The target was an HMA domain-containing protein: MANITLTVKGMSCMGCVKSVKGVLEAIKGVSKVDVDLASGKTIIEYDAPIDVSVFEKAIDEAGFEVEQ

The starting antibody Fv, numbered sequentially along each chain, was: VH: QITLKESGPTLVKPTQTLTLTCSFSGFSLSTSRVWAGWIRQPPGKALEWLALINHDDEKHHTTSLKTRLTISKDTSKNQVVLTMTNMDPVDTATYYCARTGEGASGVYDRFAIWGQGTTVTVSS VL: ELVLTQPPSVSAAPGQKVTISCSGSSSNFEYLAVSWYQQLPGTAPKLLIYDDDKRPSGIPDRFSGSKSGTSATLGITGLQTGDEADYYCGTVDMISIVAVFGGGTELTVL

Here is the predicted structure of the unmutated complex.
């Protein structure tokens, strides 16, 4: 079990949170996603080797950005 | 033992609204982190998913039928309900209730548990 | 939207091996979990493979799954007449967050 924390910019409502959570949960190997709307803090738990670029691409495709 | 059972009318007329209920036993819709919902299959044709709902009341509907479908849950009765408006003969199908497996990491990547299905005929 | 393409039918003799393909229309397919379902005549679908290559309890190991790039494959060895069924692949469309099934493959054991 691994986990990573990313900060996601551009989320303004719970609909945005659900979108970010949904695209990340669709990735094979992801077991849990917690998204905090106010801070953008996104905690991803996963049990397979996944390059962080896969998470970043999914978030981008959902219409949001990961803070660098 | 987890079971899902579909109930509702087997014959509806064109333009009527179909309401189908899926009753769950062996787990609680209020406490289980799973998706449950509906898939249909017209006679001799492929599976077509319709709608899904989870423990947090998040809902998804197939794009082509989005304006005709409503999915809801009644956690006190441990039931999921599908409503489909403006029925047409092309909607004749077997309607299945299904649930994802426990611990599913992908949102909809596996439908581990299925009901036996209920056949709905739309005819005048 | 993601489209899953399967051959309409496959056939083989009892005891032989068959494979059924499932091709995803989007490169995102590589990162998605694929499931396979068996539907025997007149019955509800049954989950056969999940997470690309895992078997639920009770599924014999002559059923196997794999995925590479935009293609997933169901393998069945030691074919039996009781394996005659329709087989569906399924996954999720990452963008629309909806479930997707392939068109199904009819397996005939001759």
């Amino acid at each position: 079990m691994a986990n990573i924390t990313l900060t996601v910019k551009g989320m303004s409502c719970m609909g945005c949170v659900k979108s970010v959570k949904g695209v990340l949960e669709a990735i094979k190997g992801v077991s849990k996603v917690d998204v905090d709307l106010a801070s953008g803090k996104t905690i991803i738990e996963y049990d397979a080797p996944i390059d962080v670029s896969v998470f970043e691409k999914a978030i981008d495709e959902a219409g949001f950005e990961v803070e660098q | 033992q987890i079971t899902l059972k579909e109930s509702g009318p087997t014959l509806v007329k064109p333009t009527q609204t179909l309401t189908l209920t899926c009753s769950f036993s062996g787990f609680s819709l209020s406490t289980s982190r799973v998706w449950a919902g509906w898939i249909r299959q017209p006679p001799g044709k492929a599976l077509e998913w319709l709608a899904l709902i989870n423990h947090d009341d998040e809902k998804h509907h197939t794009t082509s039928l989005k304006t005709r479908l409503t999915i809801s849950k009644d956690t006190s009765k441990n039931q999921v309900v599908l409503t489909m408006t403006n029925m047409d003969p092309v909607d004749t199908a077997t309607y299945y209730c299904a649930r994802t497996g426990e611990g599913a990491s992908g949102v909809y990547d596996r439908f581990a548990i299925w009901g036996q299905g209920t056949t709905v005929t739309v005819s005048s | 939207e993601l489209v899953l393409t399967q051959p309409p039918s496959v056939s083989a003799a009892p005891g032989q091996k068959v494979t059924i393909s499932c091709s995803g229309s989007s490169s995102n397919f590589e990162y998605l979990a694929v499931s396979w379902y068996q539907q025997l005549p007149g019955t509800a679908p049954k989950l056969l493979i999940y997470d690309d290559d895992k078997r639920p309890s009770g599924i014999p190991d002559r059923f196997s799954g794999s995925k590479s790039g935009t293609s997933a494959t169901l393998g069945i060895t030691g074919l039996q007449t009781g394996d005659e069924a329709d087989y569906y692949c399924g996954t999720v469309d990452m963008i629309s967050i909806v479930a997707v099934f392939g068109g199904g493959t009819e397996l005939t054991v001759l």

All structures and outcomes were computed predictions, and none was measured in the laboratory.

The first step, light-chain A33L, replaced an alanine that rested against target K28. The verdict on predicted binding was that it worsened greatly. The variant could not be placed reliably on the target, perhaps because the branched leucine fitted poorly beside the lysine.

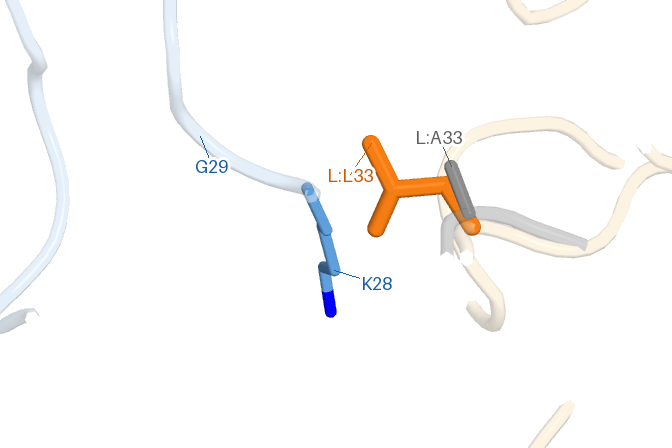
Light-chain A33L is overlaid on the earlier pose, with the old side chain gray, the new one orange, and target K28 and G29 blue. In every panel, a dashed line is a polar contact in that particular model; some don't hold up in repeat predictions, and the text doesn't count them.

Light-chain I97Q changed an isoleucine lying against G22 in a target helix. The modelled grip tightened, and this became the best design so far. Glutamine kept the G22 contact, and light-chain I95 gained one with target E61. A polar amide may suit the backbone left exposed at a glycine.

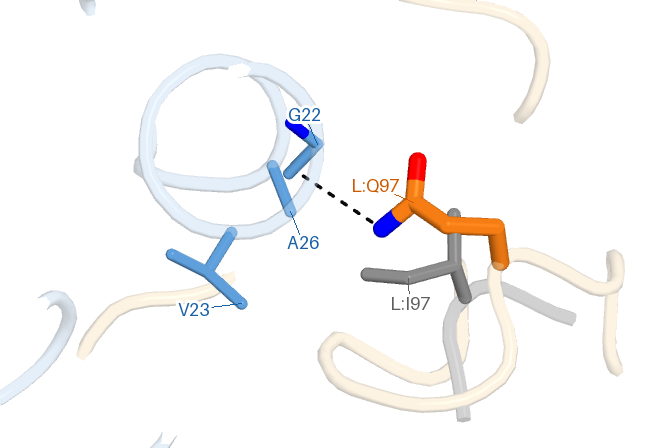
Light-chain I97Q is shown with target G22, V23 and A26.

Light-chain D52Y replaced an aspartate that lay against target K28 and formed a salt bridge with it. The takeaway was that predicted binding deteriorated sharply. No dependable bound arrangement emerged, probably because tyrosine could not offset the lysine's positive charge.

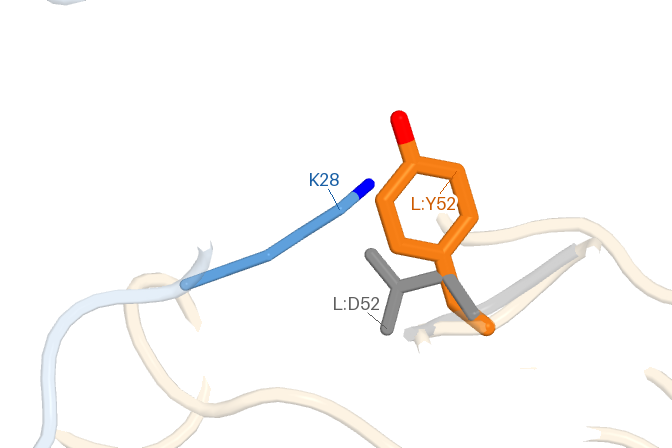
Light-chain D52Y is overlaid on the earlier pose beside target K28.

Light-chain S27W enlarged a serine that only grazed target K57. Predicted binding improved, and the mutation was carried forward. Tryptophan lay against target K57 and E61 and hydrogen-bonded to E61, while light-chain N28 lost its own bond to that glutamate. The indole probably helped by covering both long side chains while supplying a hydrogen-bond donor.

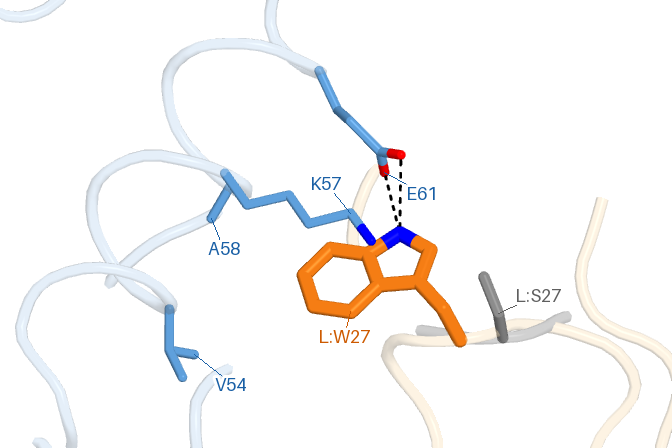
Light-chain S27W is shown with target V54, K57, A58 and E61.

Heavy-chain G106Y added a ring where glycine had brushed target E25. The computed grip neither tightened nor loosened appreciably, so glycine stayed. Tyrosine settled against E25, but that contact apparently added little.

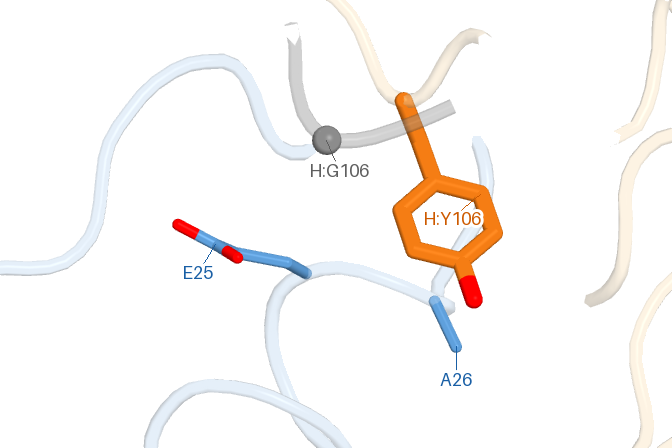
Heavy-chain G106Y is shown with target E25 and A26.

Heavy-chain K59E reversed the charge of a lysine in marginal contact with target K18. Here, predicted binding held steady, and the mutation was not kept. Glutamate found no consistent partner, suggesting that the position was too peripheral for opposite charges to pair.

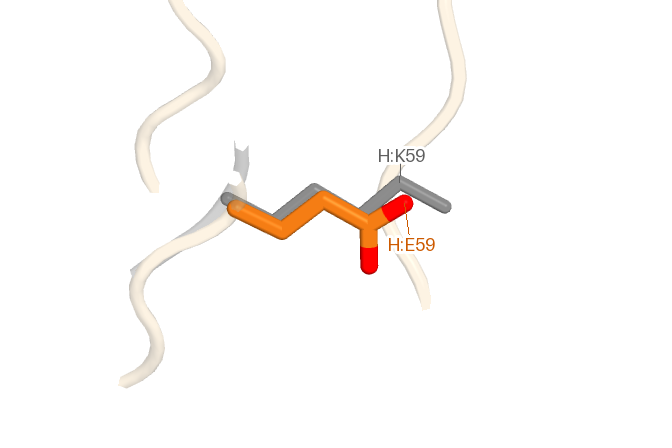
Heavy-chain K59E is shown with no target residue near enough to draw.

Light-chain D52L exchanged the aspartate paired with target K28 for a nonpolar residue of similar size. The computed verdict was much weaker binding, with no reliable placement on the target. Since leucine and tyrosine both fared badly, loss of the negative charge was the likeliest shared cause.

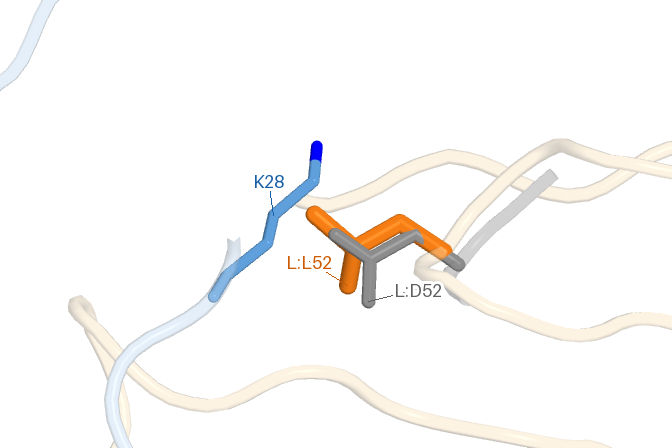
Light-chain D52L is shown with target K28.

The next step combined light-chain A33V/D51F/D52Y. All three original residues met target K28: A33 by packing, D51 through a hydrogen bond involving backbone, and D52 by packing and its salt bridge. The predicted grip loosened drastically, and no well-defined complex was obtained. D52Y had been damaging alone and could account for this, leaving the other two mutations' effects unresolved.

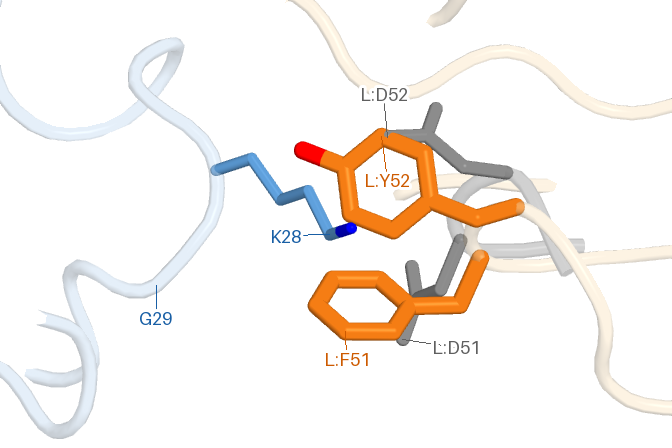
Light-chain D51F/D52Y is overlaid on the earlier pose with target K28 and G29.

Light-chain N28R replaced an asparagine that by now only skimmed target E61. The takeaway was a severe deterioration in expected binding. The variant had no trustworthy bound position, although arginine might in principle pair with glutamate. The contacts did not explain the loss.

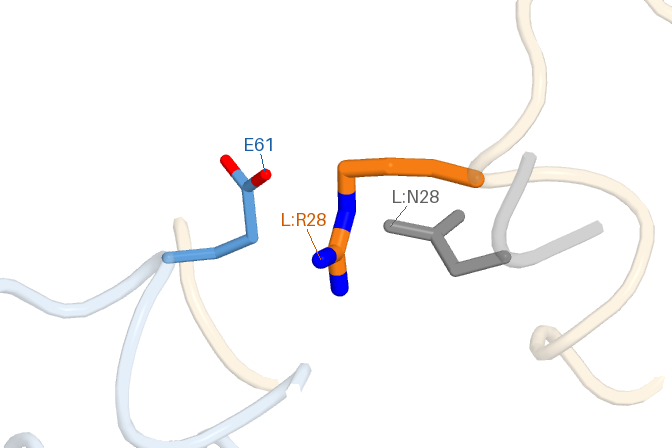
Light-chain N28R is shown with target E61.

Light-chain Y31D changed a tyrosine that leaned on target V54 and shared a backbone-to-backbone hydrogen bond with target K28. Predicted binding worsened greatly, leaving the bound geometry uncertain. A short, charged aspartate was presumably a poor substitute for a ring against nonpolar valine.

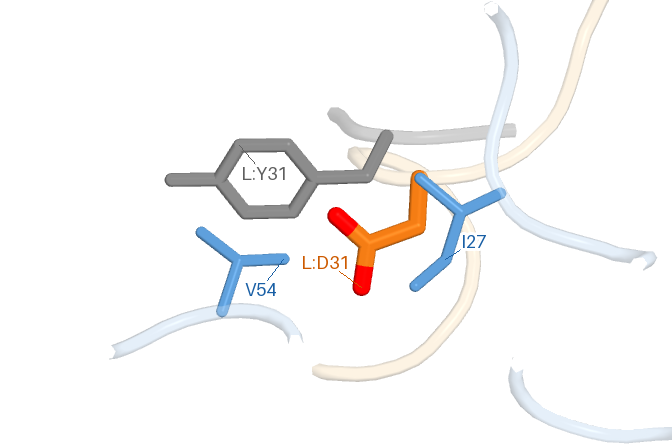
Light-chain Y31D is overlaid on the earlier pose with target I27 and V54.

Light-chain L32F altered a leucine seated against target A26. The modelled grip became far looser, and the antibody could not be positioned with confidence. Both residues are hydrophobic, so the ring's size or shape was the probable difficulty.

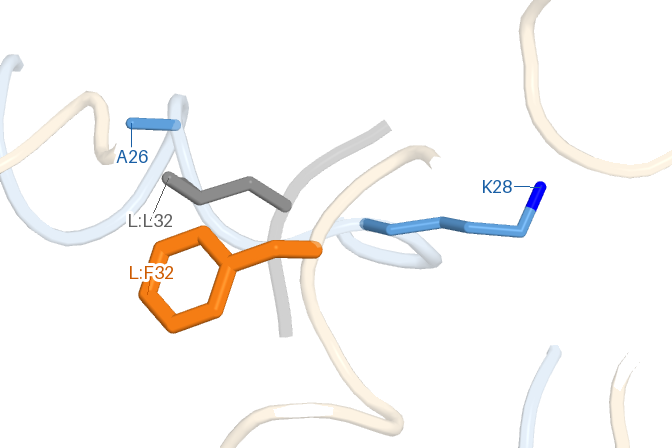
Light-chain L32F is shown with target A26 and K28.

Heavy-chain G106F was then combined with light-chain D51Y/I95F. Beforehand, the glycine grazed target E25, the aspartate hydrogen-bonded to target K28, and the isoleucine touched target E61. Taken together, the mutations improved predicted binding, and all three entered the best design so far. Heavy-chain F106 lay against target G22 and E25. Light-chain Y51 rested on target K28 and hydrogen-bonded to the backbone of target G29. Light-chain F95 reached target V23, E61 and A62, while light-chain M94 lost contact with target A58. The rings plausibly covered more surface, but this step could not apportion the credit.

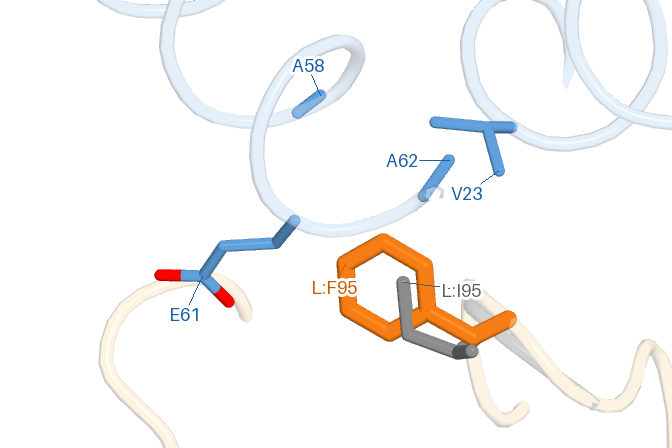
Light-chain I95F is shown with target V23, A58, E61 and A62.

Heavy-chain F106Y added a hydroxyl to the ring touching target G22 and E25. The verdict was essentially steady predicted binding, and phenylalanine was retained. Tyrosine kept only the E25 contact. Together with heavy-chain G106Y, this suggested a tolerant position.

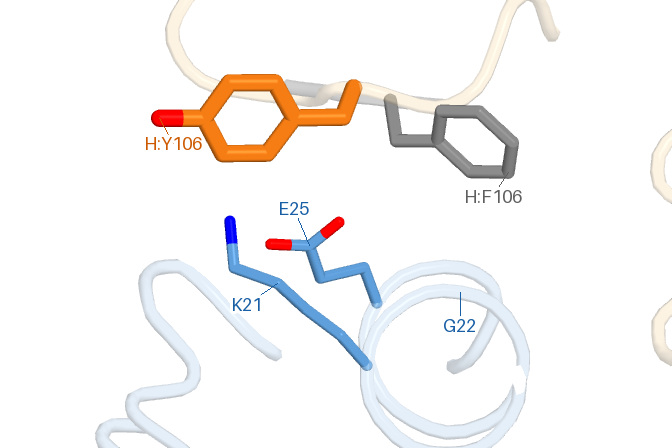
Heavy-chain F106Y is shown with target K21, G22 and E25.

Heavy-chain F106Y was next joined by light-chain A33Y/V92L. The phenylalanine contacted target G22 and E25, while the alanine and valine now only brushed target K28 and A26, respectively. Overall, computed binding deteriorated, and the set was dropped. Heavy-chain Y106 scarcely reached E25, whereas light-chain Y33 pressed on K28 and L92 on A26. Light-chain Y51 and D52 lost their packing against K28, Y51 lost its bond to target G29, and light-chain K67 came near the similarly charged K28. Because F106Y alone was neutral, the light-chain pair was the likelier cause, perhaps through Y33 displacing the lysine's partners. A complex was still modelled despite this large ring, so bulk alone might not explain the earlier A33L result.

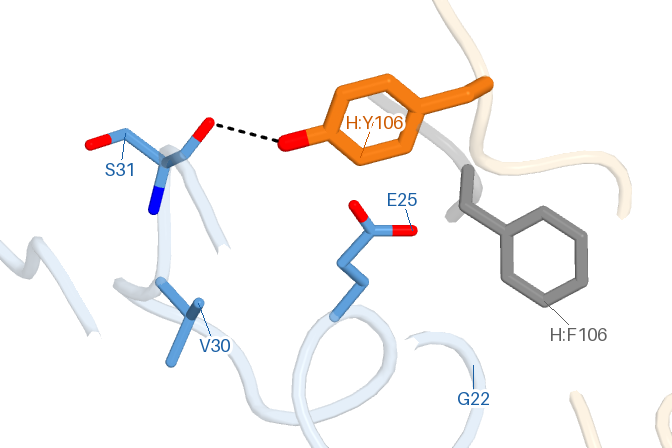
Heavy-chain F106Y is shown with target G22, E25, V30 and S31.

Light-chain F95N replaced the ring spanning target V23, E61 and A62. The predicted grip loosened, so phenylalanine stayed. Asparagine made only glancing contact with V23 and E61, although light-chain M94 regained target A58. This patch between helices appeared to prefer a large hydrophobic side chain.

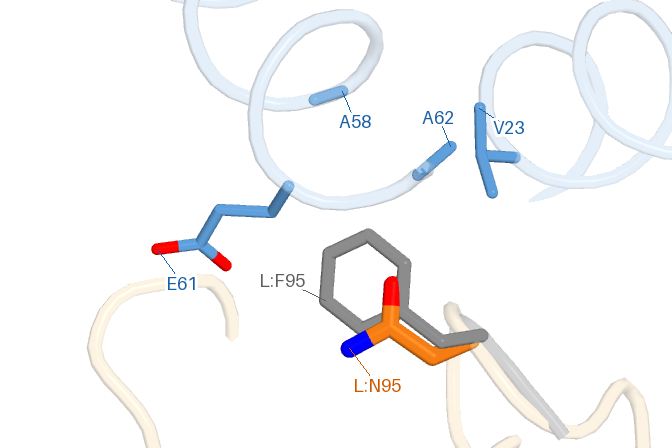
Light-chain F95N is shown with target V23, A58, E61 and A62.

The best design overall carried heavy-chain G106F and light-chain S27W/D51Y/I95F/I97Q. Its interface was confidently modelled, and it was predicted to bind far better than the start.

Its sequence was: VH: QITLKESGPTLVKPTQTLTLTCSFSGFSLSTSRVWAGWIRQPPGKALEWLALINHDDEKHHTTSLKTRLTISKDTSKNQVVLTMTNMDPVDTATYYCARTGEGASFVYDRFAIWGQGTTVTVSS VL: ELVLTQPPSVSAAPGQKVTISCSGSSWNFEYLAVSWYQQLPGTAPKLLIYYDDKRPSGIPDRFSGSKSGTSATLGITGLQTGDEADYYCGTVDMFSQVAVFGGGTELTVL

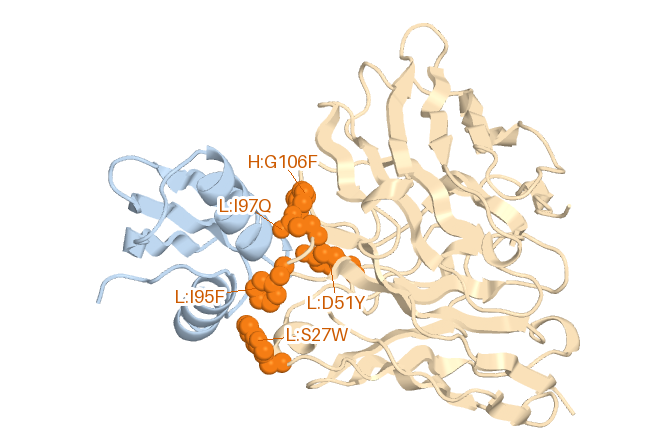
The final complex is shown with the target pale blue, the binder pale orange, and side chains differing from the start as orange spheres.

The predictions favored an interface carried mainly by the light chain. Around the target's K28 loop, they favored a negative charge at light-chain D52, with light-chain Y31 bonding to the loop's backbone and covering target V54. Along the target helices, they preferred light-chain W27 over K57, A58 and E61, hydrophobic light-chain F95 against V23 and A62, and polar light-chain Q97, which in the final model hydrogen-bonded to the G22 backbone. Nonpolar light-chain L32 and M94 and heavy-chain V107 surrounded target A26. Light-chain Y51 added loop contacts but was never tested alone, and heavy-chain positions 59 and 106 seemed permissive. The light-chain changes to avoid were removing the charge at 52, placing aspartate at 31 or asparagine at 95, and introducing arginine at 28 or phenylalanine at 32, while alanine remained the safest choice at 33.